The site on this target, a DUF2624 family protein from Amphibacillus (possibly a single domain of it), poses a problem of mixed chemistry. Its largely helical surface sets aliphatic and aromatic side chains among lysines and glutamines, so a binder must cover greasy patches without stranding the polar groups beside them. The binder here is a nanobody.

Target sequence: MNPIFKKVVRKKLTEVSPSELIIQAQDYQVELTQNQATQIVNMLKQKKLDPFKKTDLVKMLTFLEQITDQATVKKAKIILNQFIKQYDIAEWFY

Starting nanobody: QVQLQESGGGLVQAGGSLRLSCAASGNTFNIDASGWYRQAPGKERELVAGITSDGSTHYADSVKGRFTISRDNAKNTVYLQMNSLKPEDTAVYYCAVGSVSLFPGFKIKIYWGQGTQVTVSS

This is the structural model for those sequences.
């Protein structure tokens, strides 16, 4: 299922709304403005960026830092590593 | 809870065809992907083919051009058309369906069928 679930996750990331992102970020003690959330959602919709390709992920995290700050990116990296360990999905990243 | 009913397996001569079916019932509303795995004796279970709810497909290299996965959304059923069968295709074939939730927390859930035997004689 890994190749198929990667496609599902990529598609669902493109479907996140700014309002949904603001609400969910609060659960991780990250406060996003409407403008920041909109910019993040627009980045997620770029189909040339694959979050499972390591070089693209670095670009996405760099853009996230430009939209927000270093503290937000640090939290995002911690959350990502938690999901990787929880579901044992390190091999999804190439 | 999701229940999967597999059918269509059996014994077939090399070069023959079979069509596997997997009907899903129960709490099926959030199925994001469906697929077929196979496991030969003494080997690890391998993905054969998968299909997403929006129609994207994936095939193992060993079956490309011979197998076709398809889906009937009205019946909550996924199919595997297996053509040009080889003795190496002999295995138990398992249907699987899964859901992915990004929020409120990231979650992946997979349901498995009981398996159906496919035996390809030379």
């Amino acid at each position: 299922m890994n190749p198929i679930f990667k496609k599902v996750v990529r598609k669902k990331l493109t479907e996140v709304s700014p309002s949904e992102l603001i609400i969910q970020a609060q659960d991780y003690q990250v406060e996003l403005t409407q403008n920041q959330a909109t910019q993040i959602v627009n980045m997620l919709k770029q189909k040339k960026l694959d979050p499972f390709k390591k070089t693209d992920l670095v670009k996405m995290l760099t853009f996230l830092e430009q939209i927000t700050d270093q503290a937000t990116v640090k939290k995002a990296k911690i959350i990502l590593n938690q999901f990787i360990k929880q579901y044992d999905i390190a091999e999804w990243f190439y | 809870q999701v229940q999967l009913q597999e059918s269509g397996g059996g014994l077939v001569q090399a070069g023959g065809s079979l069509r596997l079916s997997c009907a899903a019932s129960g709490n099926t509303f959030n199925i994001d992907a469906s697929g077929w795995y196979r496991q030969a004796p003494g080997k690890e279970r391998e993905l054969v083919a998968g299909i997403t709810s929006d129609g994207s497909t994936h095939y193992a290299d060993s079956v490309k051009g011979r197998f076709t996965i398809s889906r009937d959304n009205a019946k909550n059923t996924v199919y595997l058309q297996m053509n040009s069968l080889k003795p190496e295709d002999t295995a138990v074939y398992y249907c699987a369906v899964g859901s992915v939730s990004l929020f409120p927390g990231f979650k992946i859930k997979i349901y498995w069928g009981q398996g159906t035997q496919v035996t390809v004689s030379s």

All structures and outcomes come from computed assessments of the interface, not from experiments. Numbering is sequential along each chain and follows no antibody scheme. Every substitution is in the nanobody, and each step is compared with the template, meaning the best design so far.

## Step 1: Position 50

Gly50 in CDR2 only grazes target Ile4. What does Gly50→Arg do?

Prediction: The variant is far inferior by the score. The nanobody shifts, and Arg50 lies against target Tyr94 and hydrogen-bonds to its backbone. Contacts form with target Phe93, but others with Pro3, Lys7 and Lys11 are lost. The original pose probably lacks room for arginine.

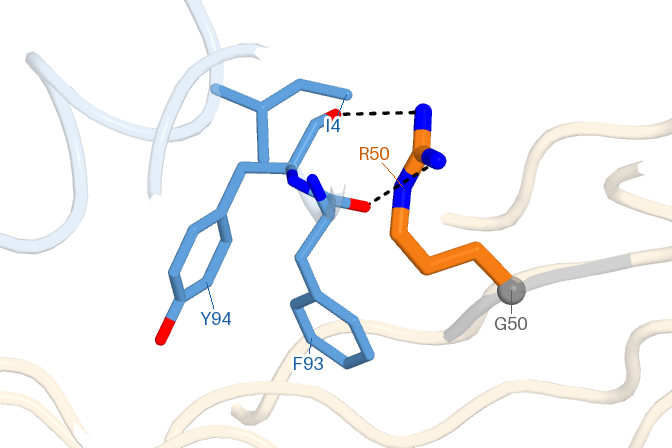
Gly50→Arg near target Ile4, Phe93 and Tyr94, with the old binder laid onto the new pose; close-ups show old side chains gray, new ones orange and target residues blue. Dashes in these pictures mark polar contacts in a single prediction; a bond that most other predictions lack is treated as absent in the text.

## Step 2: Positions 52, 103 and 106

Thr52 in CDR2 touches target Ile4 and Val8. In CDR3, Phe103 covers target Val16, Glu20 and Gln24, while Phe106 meets target Val9, Phe83 and Tyr87. How does Thr52→Asn/Phe103→His/Phe106→Lys fare?

Prediction: It underperforms badly in silico, and no reliable pose emerges. Making all three side chains more polar plausibly sacrifices too much hydrophobic contact, though their separate shares are unknown.

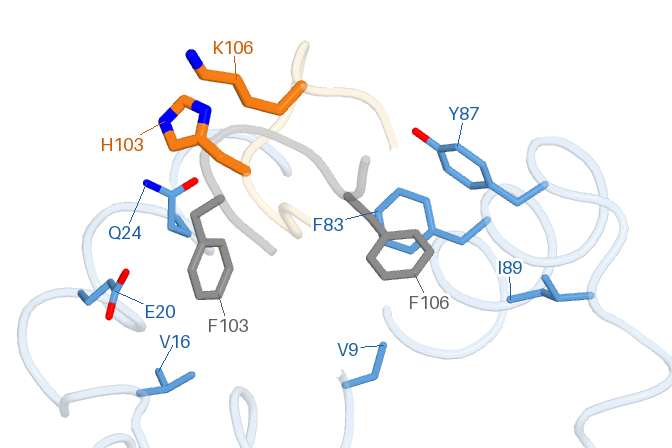
Phe103→His/Phe106→Lys laid onto the earlier pose, near target Val9, Val16, Gln24, Phe83 and Tyr87.

## Step 3: Position 35

Gly35 in CDR1 has no consistent contact with the target. What follows from Gly35→Ser?

Prediction: It is predicted to boost binding, and Ser35 enters the template. The new hydroxyl hydrogen-bonds to target Asn2, and nanobody Ile108 gains a backbone hydrogen bond to target Tyr87. Serine seems small enough to supply a polar partner without crowding.

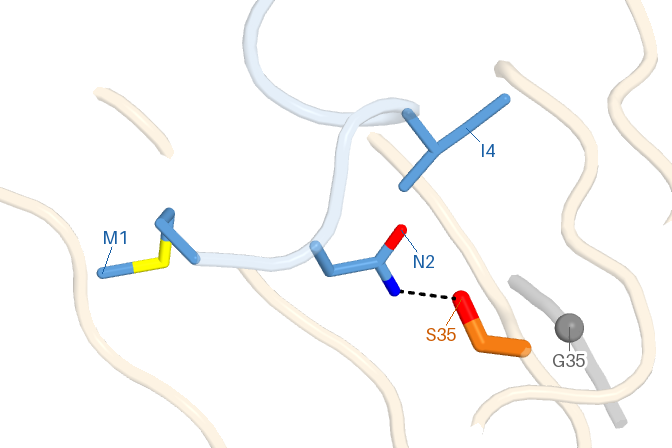
Gly35→Ser with target Met1, Asn2 and Ile4.

## Step 4: Positions 103, 106 and 110

Phe103 and Phe106 cover their patches around target Val16 and Phe83, and Ile110 in CDR3 rests on target Phe5. What happens with Phe103→Met/Phe106→Tyr/Ile110→Gln?

Prediction: Predicted affinity is lower. Gln110 still reaches target Phe5, but Met103 packs only against target Gln24 and Tyr106 only against Phe83, although its backbone bond to Tyr87 survives. Nanobody Ala33 also leaves target Phe5. Thinner packing overall is a likely cause.

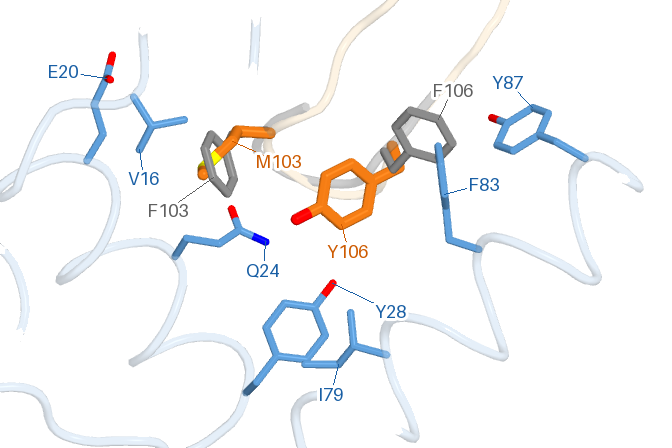
Phe103→Met/Phe106→Tyr near target Val16, Glu20, Gln24, Phe83 and Tyr87.

## Step 5: Position 106

Phe106 nestles among target Val9, Phe83 and Tyr87, with a backbone hydrogen bond to the last. How does Phe106→Tyr do alone?

Prediction: It is inferior by the score. The backbone bond persists, but the ring stops packing against target Tyr87, and nanobody Phe103 loses target Glu20. In this loop arrangement the added hydroxyl finds no evident partner, which may explain the cost.

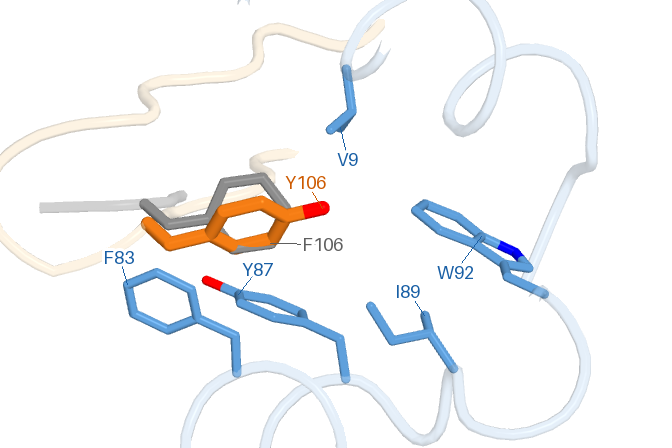
Phe106→Tyr with target Val9, Phe83, Tyr87, Ile89 and Trp92.

## Step 6: Positions 106 and 107

Beside Phe106 and its contacts with target Val9, Phe83 and Tyr87, Lys107 merely brushes that tyrosine. What about Phe106→Tyr/Lys107→Arg?

Prediction: This pair underperforms in silico. Tyr106 retains all the phenylalanine's contacts, and Arg107 stays as peripheral as the lysine. The contacts do not explain the decline.

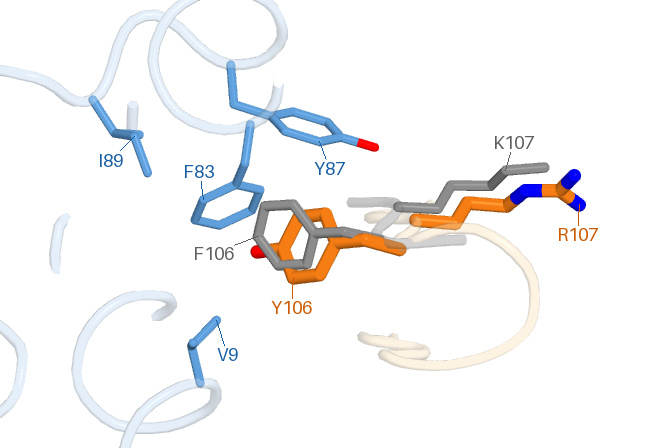
Phe106→Tyr/Lys107→Arg with target Val9, Phe83, Tyr87 and Ile89.

## Step 7: Positions 101, 103 and 106

Ser101 in CDR3 makes no lasting target contact, whereas Phe103 spans target Val16, Glu20 and Gln24, and Phe106 adjoins target Val9, Phe83 and Tyr87. What does Ser101→Arg/Phe103→Met/Phe106→Tyr bring?

Prediction: Predicted affinity is higher, and all three join the template. Met103 adds target Leu21 to the old contacts. Tyr106 now lies against target Gln82, Phe83 and Tyr87 and hydrogen-bonds to Gln86. Nanobody Leu102 gains target Val9, Ile108 gains target Phe83, and the Gly105 backbone bonds to target Gln24.

Arg101 itself has no steady partner. The loop appears to settle differently, in a way that suits methionine and tyrosine better than in step 4, but no single substitution can claim the gain.

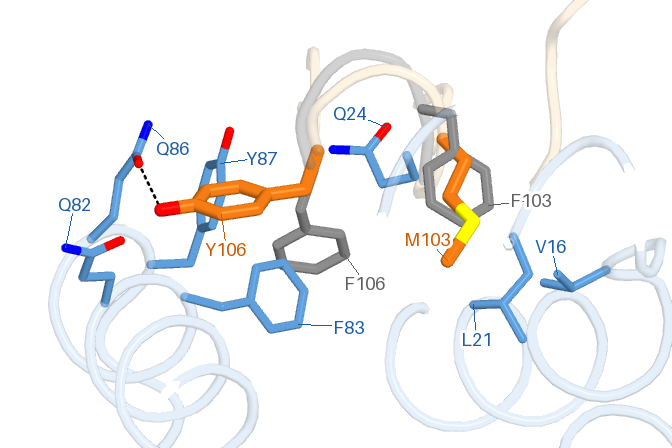
Phe103→Met/Phe106→Tyr with target Val16, Leu21, Gln24, Gln82, Phe83, Gln86 and Tyr87.

## Step 8: Positions 54 and 105

Asp54 in CDR2 leans on target Lys11, and Gly105 in CDR3 has its backbone bond to target Gln24. How does Asp54→Ser/Gly105→Ala compare?

Prediction: It is predicted to diminish binding. Ser54 still touches target Lys11, but Ala105 loses the Gln24 bond, and framework Tyr37 stops packing against target Asn2. Either the missing bond or the loss of negative charge beside a lysine could be responsible.

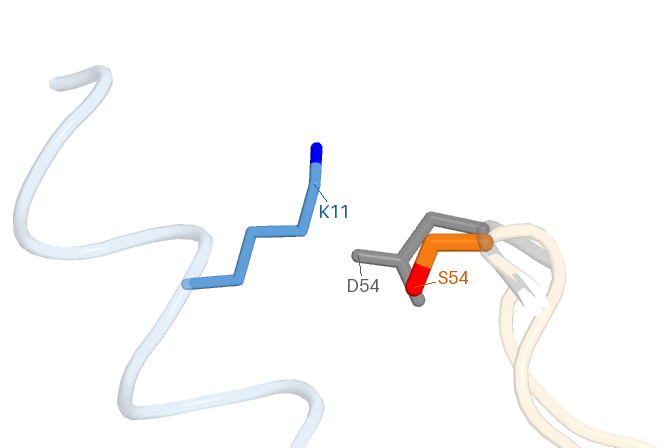
Asp54→Ser beside target Lys11.

## Step 9: Positions 32 and 106

Asp32 in CDR1 touches target Val8 and forms a salt bridge with Lys12. Tyr106 sits against target Gln82, Phe83 and Tyr87 and bonds to Gln86. What results from Asp32→Leu/Tyr106→His?

Prediction: The variant is far inferior by the score and cannot be placed with confidence. Leucine cannot pair with a charge, and histidine offers a smaller ring with shorter reach. Both may contribute.

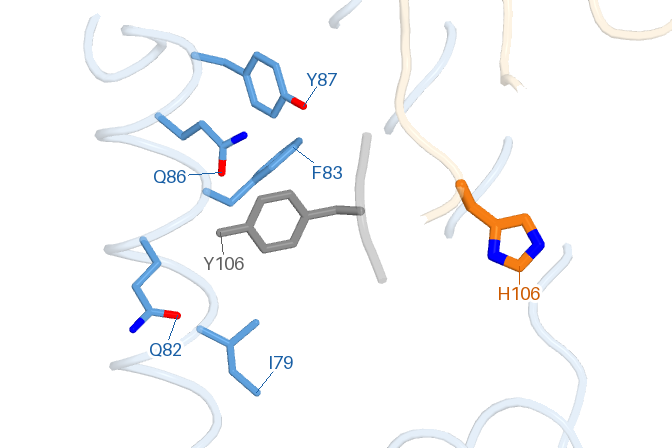
Tyr106→His laid onto the earlier pose, near target Ile79, Gln82, Phe83, Gln86 and Tyr87.

## Step 10: Position 102

Leu102 in CDR3 fits among target Val9, Lys12 and Leu13. What is the effect of Leu102→Phe?

Prediction: Predicted affinity is much lower. Phe102 keeps only target Lys12, and neighboring Met103 loses target Val16, Glu20 and Leu21. The rigid ring probably fits the leucine's niche poorly and displaces the loop, so more hydrophobic bulk yields less packing.

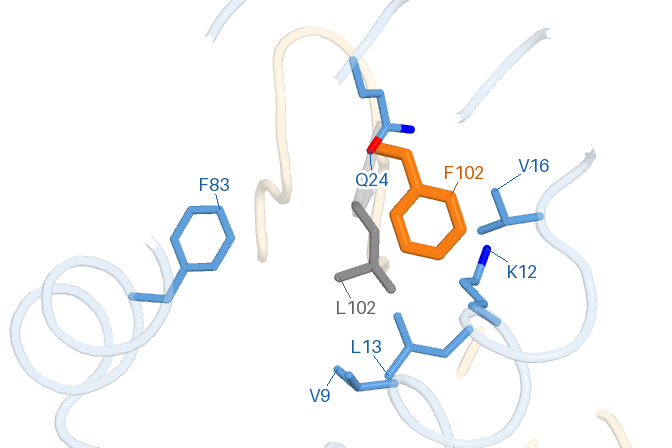
Leu102→Phe near target Val9, Lys12, Leu13 and Val16.

## Step 11: Positions 52 and 110

Thr52 contacts target Ile4 and Val8, and Ile110 contacts target Phe5. Where does Thr52→Ile/Ile110→Trp lead?

Prediction: It underperforms by a wide margin in silico. Ile52 trades target Ile4 for Lys7 and Lys11, and Trp110 finds no stable partner. Despite some new contacts elsewhere, nanobody Ala33 loses target Ile4 and Phe5, and Ser35 loses its bond to target Asn2. The added bulk may pry CDR1 from the target's N-terminal end.

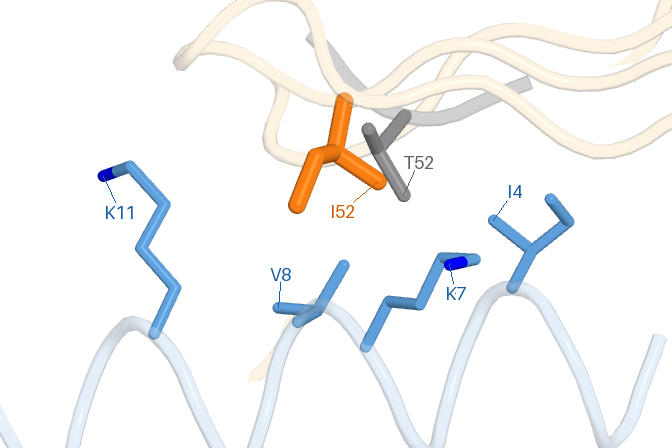
Thr52→Ile with target Ile4, Lys7, Val8 and Lys11.

## Step 12: Position 105

Gly105 engages target Gln24 through its backbone. What does Gly105→Gln do alone?

Prediction: The substitution is predicted to diminish binding. Gln105 holds no steady contact, the backbone bond to target Gln24 passes to nanobody Pro104, and Met103 loses target Leu21. As alanine also lost this bond in step 8, the turn may depend on glycine's conformational freedom.

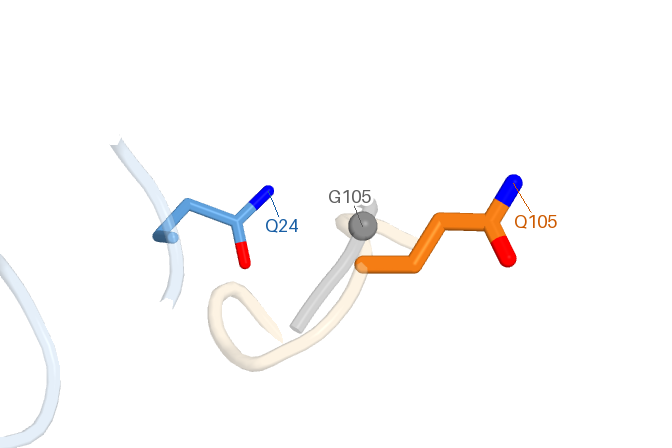
Gly105→Gln beside target Gln24.

## Step 13: Positions 32, 105 and 110

Asp32 pairs with target Lys12, Gly105 bonds to target Gln24, and Ile110 lies on target Phe5. How does Asp32→Gly/Gly105→Ser/Ile110→Gln fare?

Prediction: It is far inferior by the score, with no dependable model of the complex. Removing the salt bridge while constraining the glycine turn is a plausible cause, but the three effects cannot be separated.

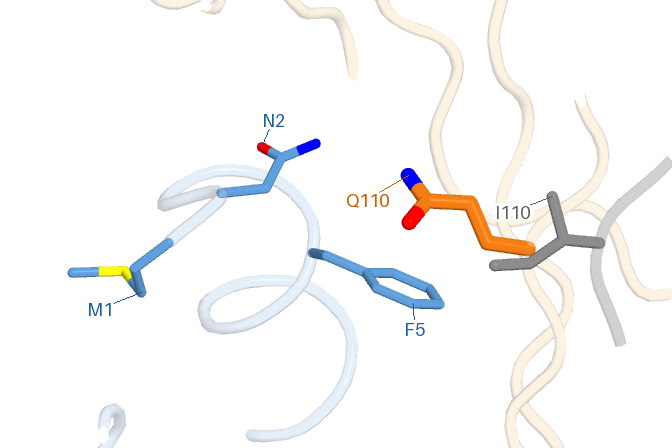
Ile110→Gln with target Met1, Asn2 and Phe5.

## Step 14: Positions 32 and 35

Within CDR1, Asp32 meets target Val8 and Lys12, and Ser35 hydrogen-bonds to target Asn2. What happens with Asp32→Leu/Ser35→Asn?

Prediction: Predicted affinity falls sharply, and the pose is uncertain. Leucine again removes the charge facing target Lys12, and asparagine may be too large for the serine's space. Neither is tested alone.

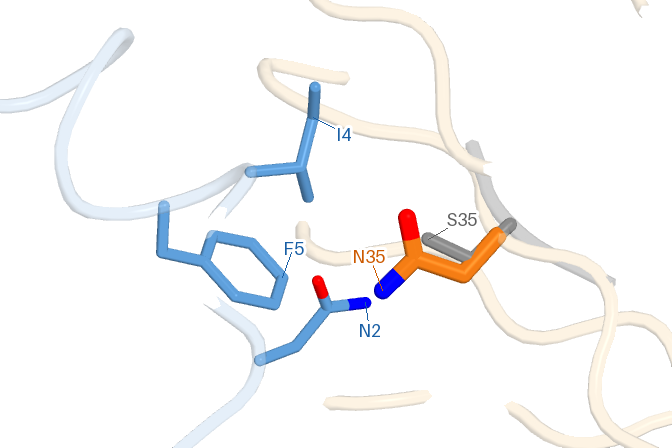
Ser35→Asn laid onto the earlier pose, near target Asn2, Ile4 and Phe5.

## Step 15: Positions 52 and 108

Thr52 touches target Ile4 and Val8. Ile108 in CDR3 reaches target Met1, Phe5, Phe83 and Tyr87, and its backbone bonds to that tyrosine. What comes of Thr52→Gly/Ile108→Val?

Prediction: The pair underperforms severely in silico. Gly52 only skims target Ile4, and Val108 only skims target Phe5. Nanobody Leu102 and Met103 also lose target Val9 and Leu21, respectively. Trimming both side chains likely leaves gaps that loosen the wider interface.

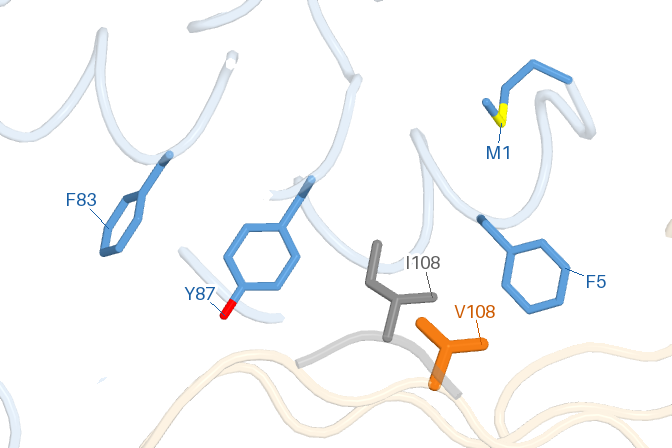
Ile108→Val near target Met1, Phe5, Phe83 and Tyr87.

## Step 16: Positions 107 and 110

Lys107 sits at the fringe of target Tyr87, and Ile110 rests against target Phe5. How does Lys107→Arg/Ile110→Gln compare?

Prediction: It is superior by the score, and both substitutions enter the template. Arg107 remains marginal, Gln110 keeps target Phe5, and nanobody Thr52 picks up target Lys7. These small differences do not readily explain the gain. Both substitutions appeared earlier in losing combinations, so their value may depend on context.

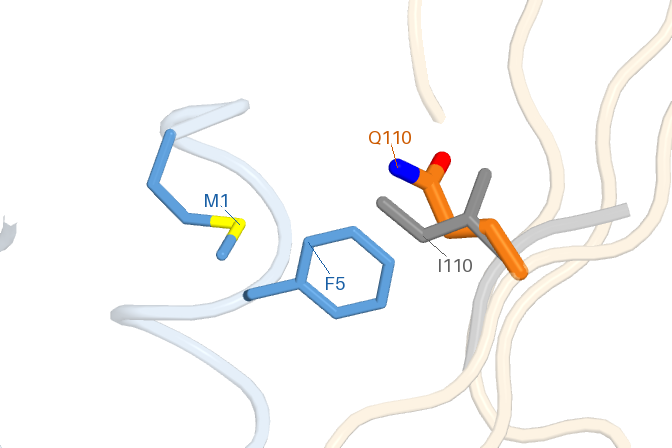
Ile110→Gln with target Met1 and Phe5.

## Step 17: Position 32

Asp32 contacts target Val8 and is salt-bridged to Lys12. What does Asp32→Ser do alone?

Prediction: Predicted affinity is lower. Ser32 keeps target Val8 but cannot form the salt bridge, and nanobody Thr52 loses target Lys7. With the local packing preserved, the charge seems to be what aspartate contributes.

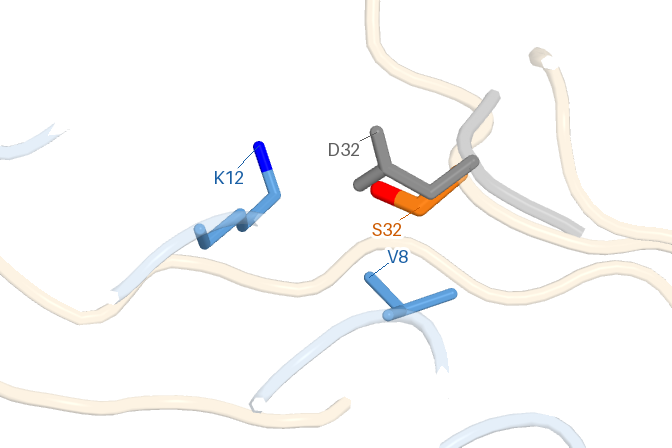
Asp32→Ser with target Val8 and Lys12.

## Step 18: Positions 32, 107 and 108

Asp32 pairs with target Lys12, Arg107 grazes target Tyr87, and Ile108 lies against target Phe5, Phe83 and Tyr87. What follows from Asp32→Ser/Arg107→Phe/Ile108→Asp?

Prediction: This set is predicted to diminish binding greatly. Phe107 reaches target Phe5, Tyr87 and Trp92, but Asp108 has no steady contact. The salt bridge to target Lys12 goes, as does the backbone bond from nanobody Val100, though Asp54 now pairs with target Lys11. A carboxylate is probably ill suited to the aromatic cluster, compounding the cost of Ser32.

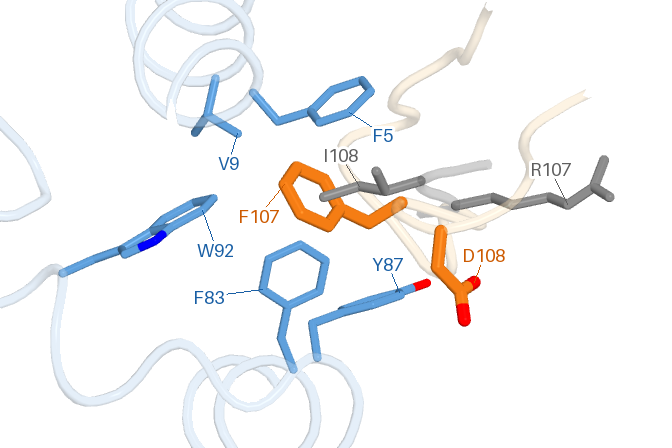
Arg107→Phe/Ile108→Asp near target Phe5, Val9, Phe83, Tyr87 and Trp92.

## Step 19: Positions 50, 105 and 110

Gly50 lies just within reach of target Ile4, Gly105 bonds to target Gln24, and Gln110 touches target Phe5. What about Gly50→Phe/Gly105→Lys/Gln110→Lys?

Prediction: The variant is far inferior by the score, and no credible pose is found. It puts large side chains at both glycines that resisted replacement earlier, and adds positive charge toward a lysine-rich site. Any of these could contribute.

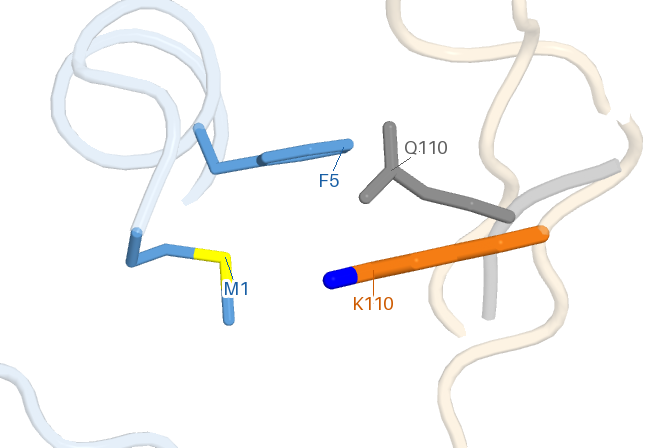
Gln110→Lys laid onto the earlier pose, near target Met1 and Phe5.

## What the predictions favor

The best design is the template from step 16, carrying Gly35→Ser/Ser101→Arg/Phe103→Met/Phe106→Tyr/Lys107→Arg/Ile110→Gln. It is far superior to the start by the score, and its interface is modelled with confidence.

Final nanobody: QVQLQESGGGLVQAGGSLRLSCAASGNTFNIDASSWYRQAPGKERELVAGITSDGSTHYADSVKGRFTISRDNAKNTVYLQMNSLKPEDTAVYYCAVGSVRLMPGYRIKQYWGQGTQVTVSS

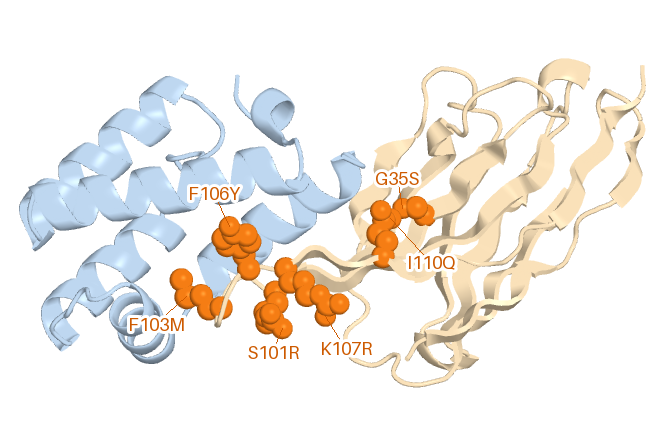
The final complex, with the target pale blue, the binder pale orange and side chains that differ from the start as orange spheres.

The predictions favor a closely fitted hydrophobic center in CDR3. Nanobody Val100, Leu102 and Ile108 supply aliphatic side chains to target Phe5, Val8, Val9, Leu13, Phe83 and Tyr87. Flexible Met103 covers target Val16 and Leu21, while Tyr106 offers a ring to target Phe83 and Tyr87 and a hydrogen bond to Gln86. These last two are favored together with Arg101, just as Arg107 and Gln110 are favored as a pair.

Around that center, the models prefer an acid at nanobody position 32 for target Lys12, a small hydroxyl at 35 for target Asn2, threonine at 52 against target Ile4 and Val8, and glycine at 50 and 105. They disfavor bulk at 50, an aromatic ring at 102, any side chain tried at 105 and loss of the charge at 32. On evidence from combined substitutions only, a shortened or charged side chain at 108 is also best avoided.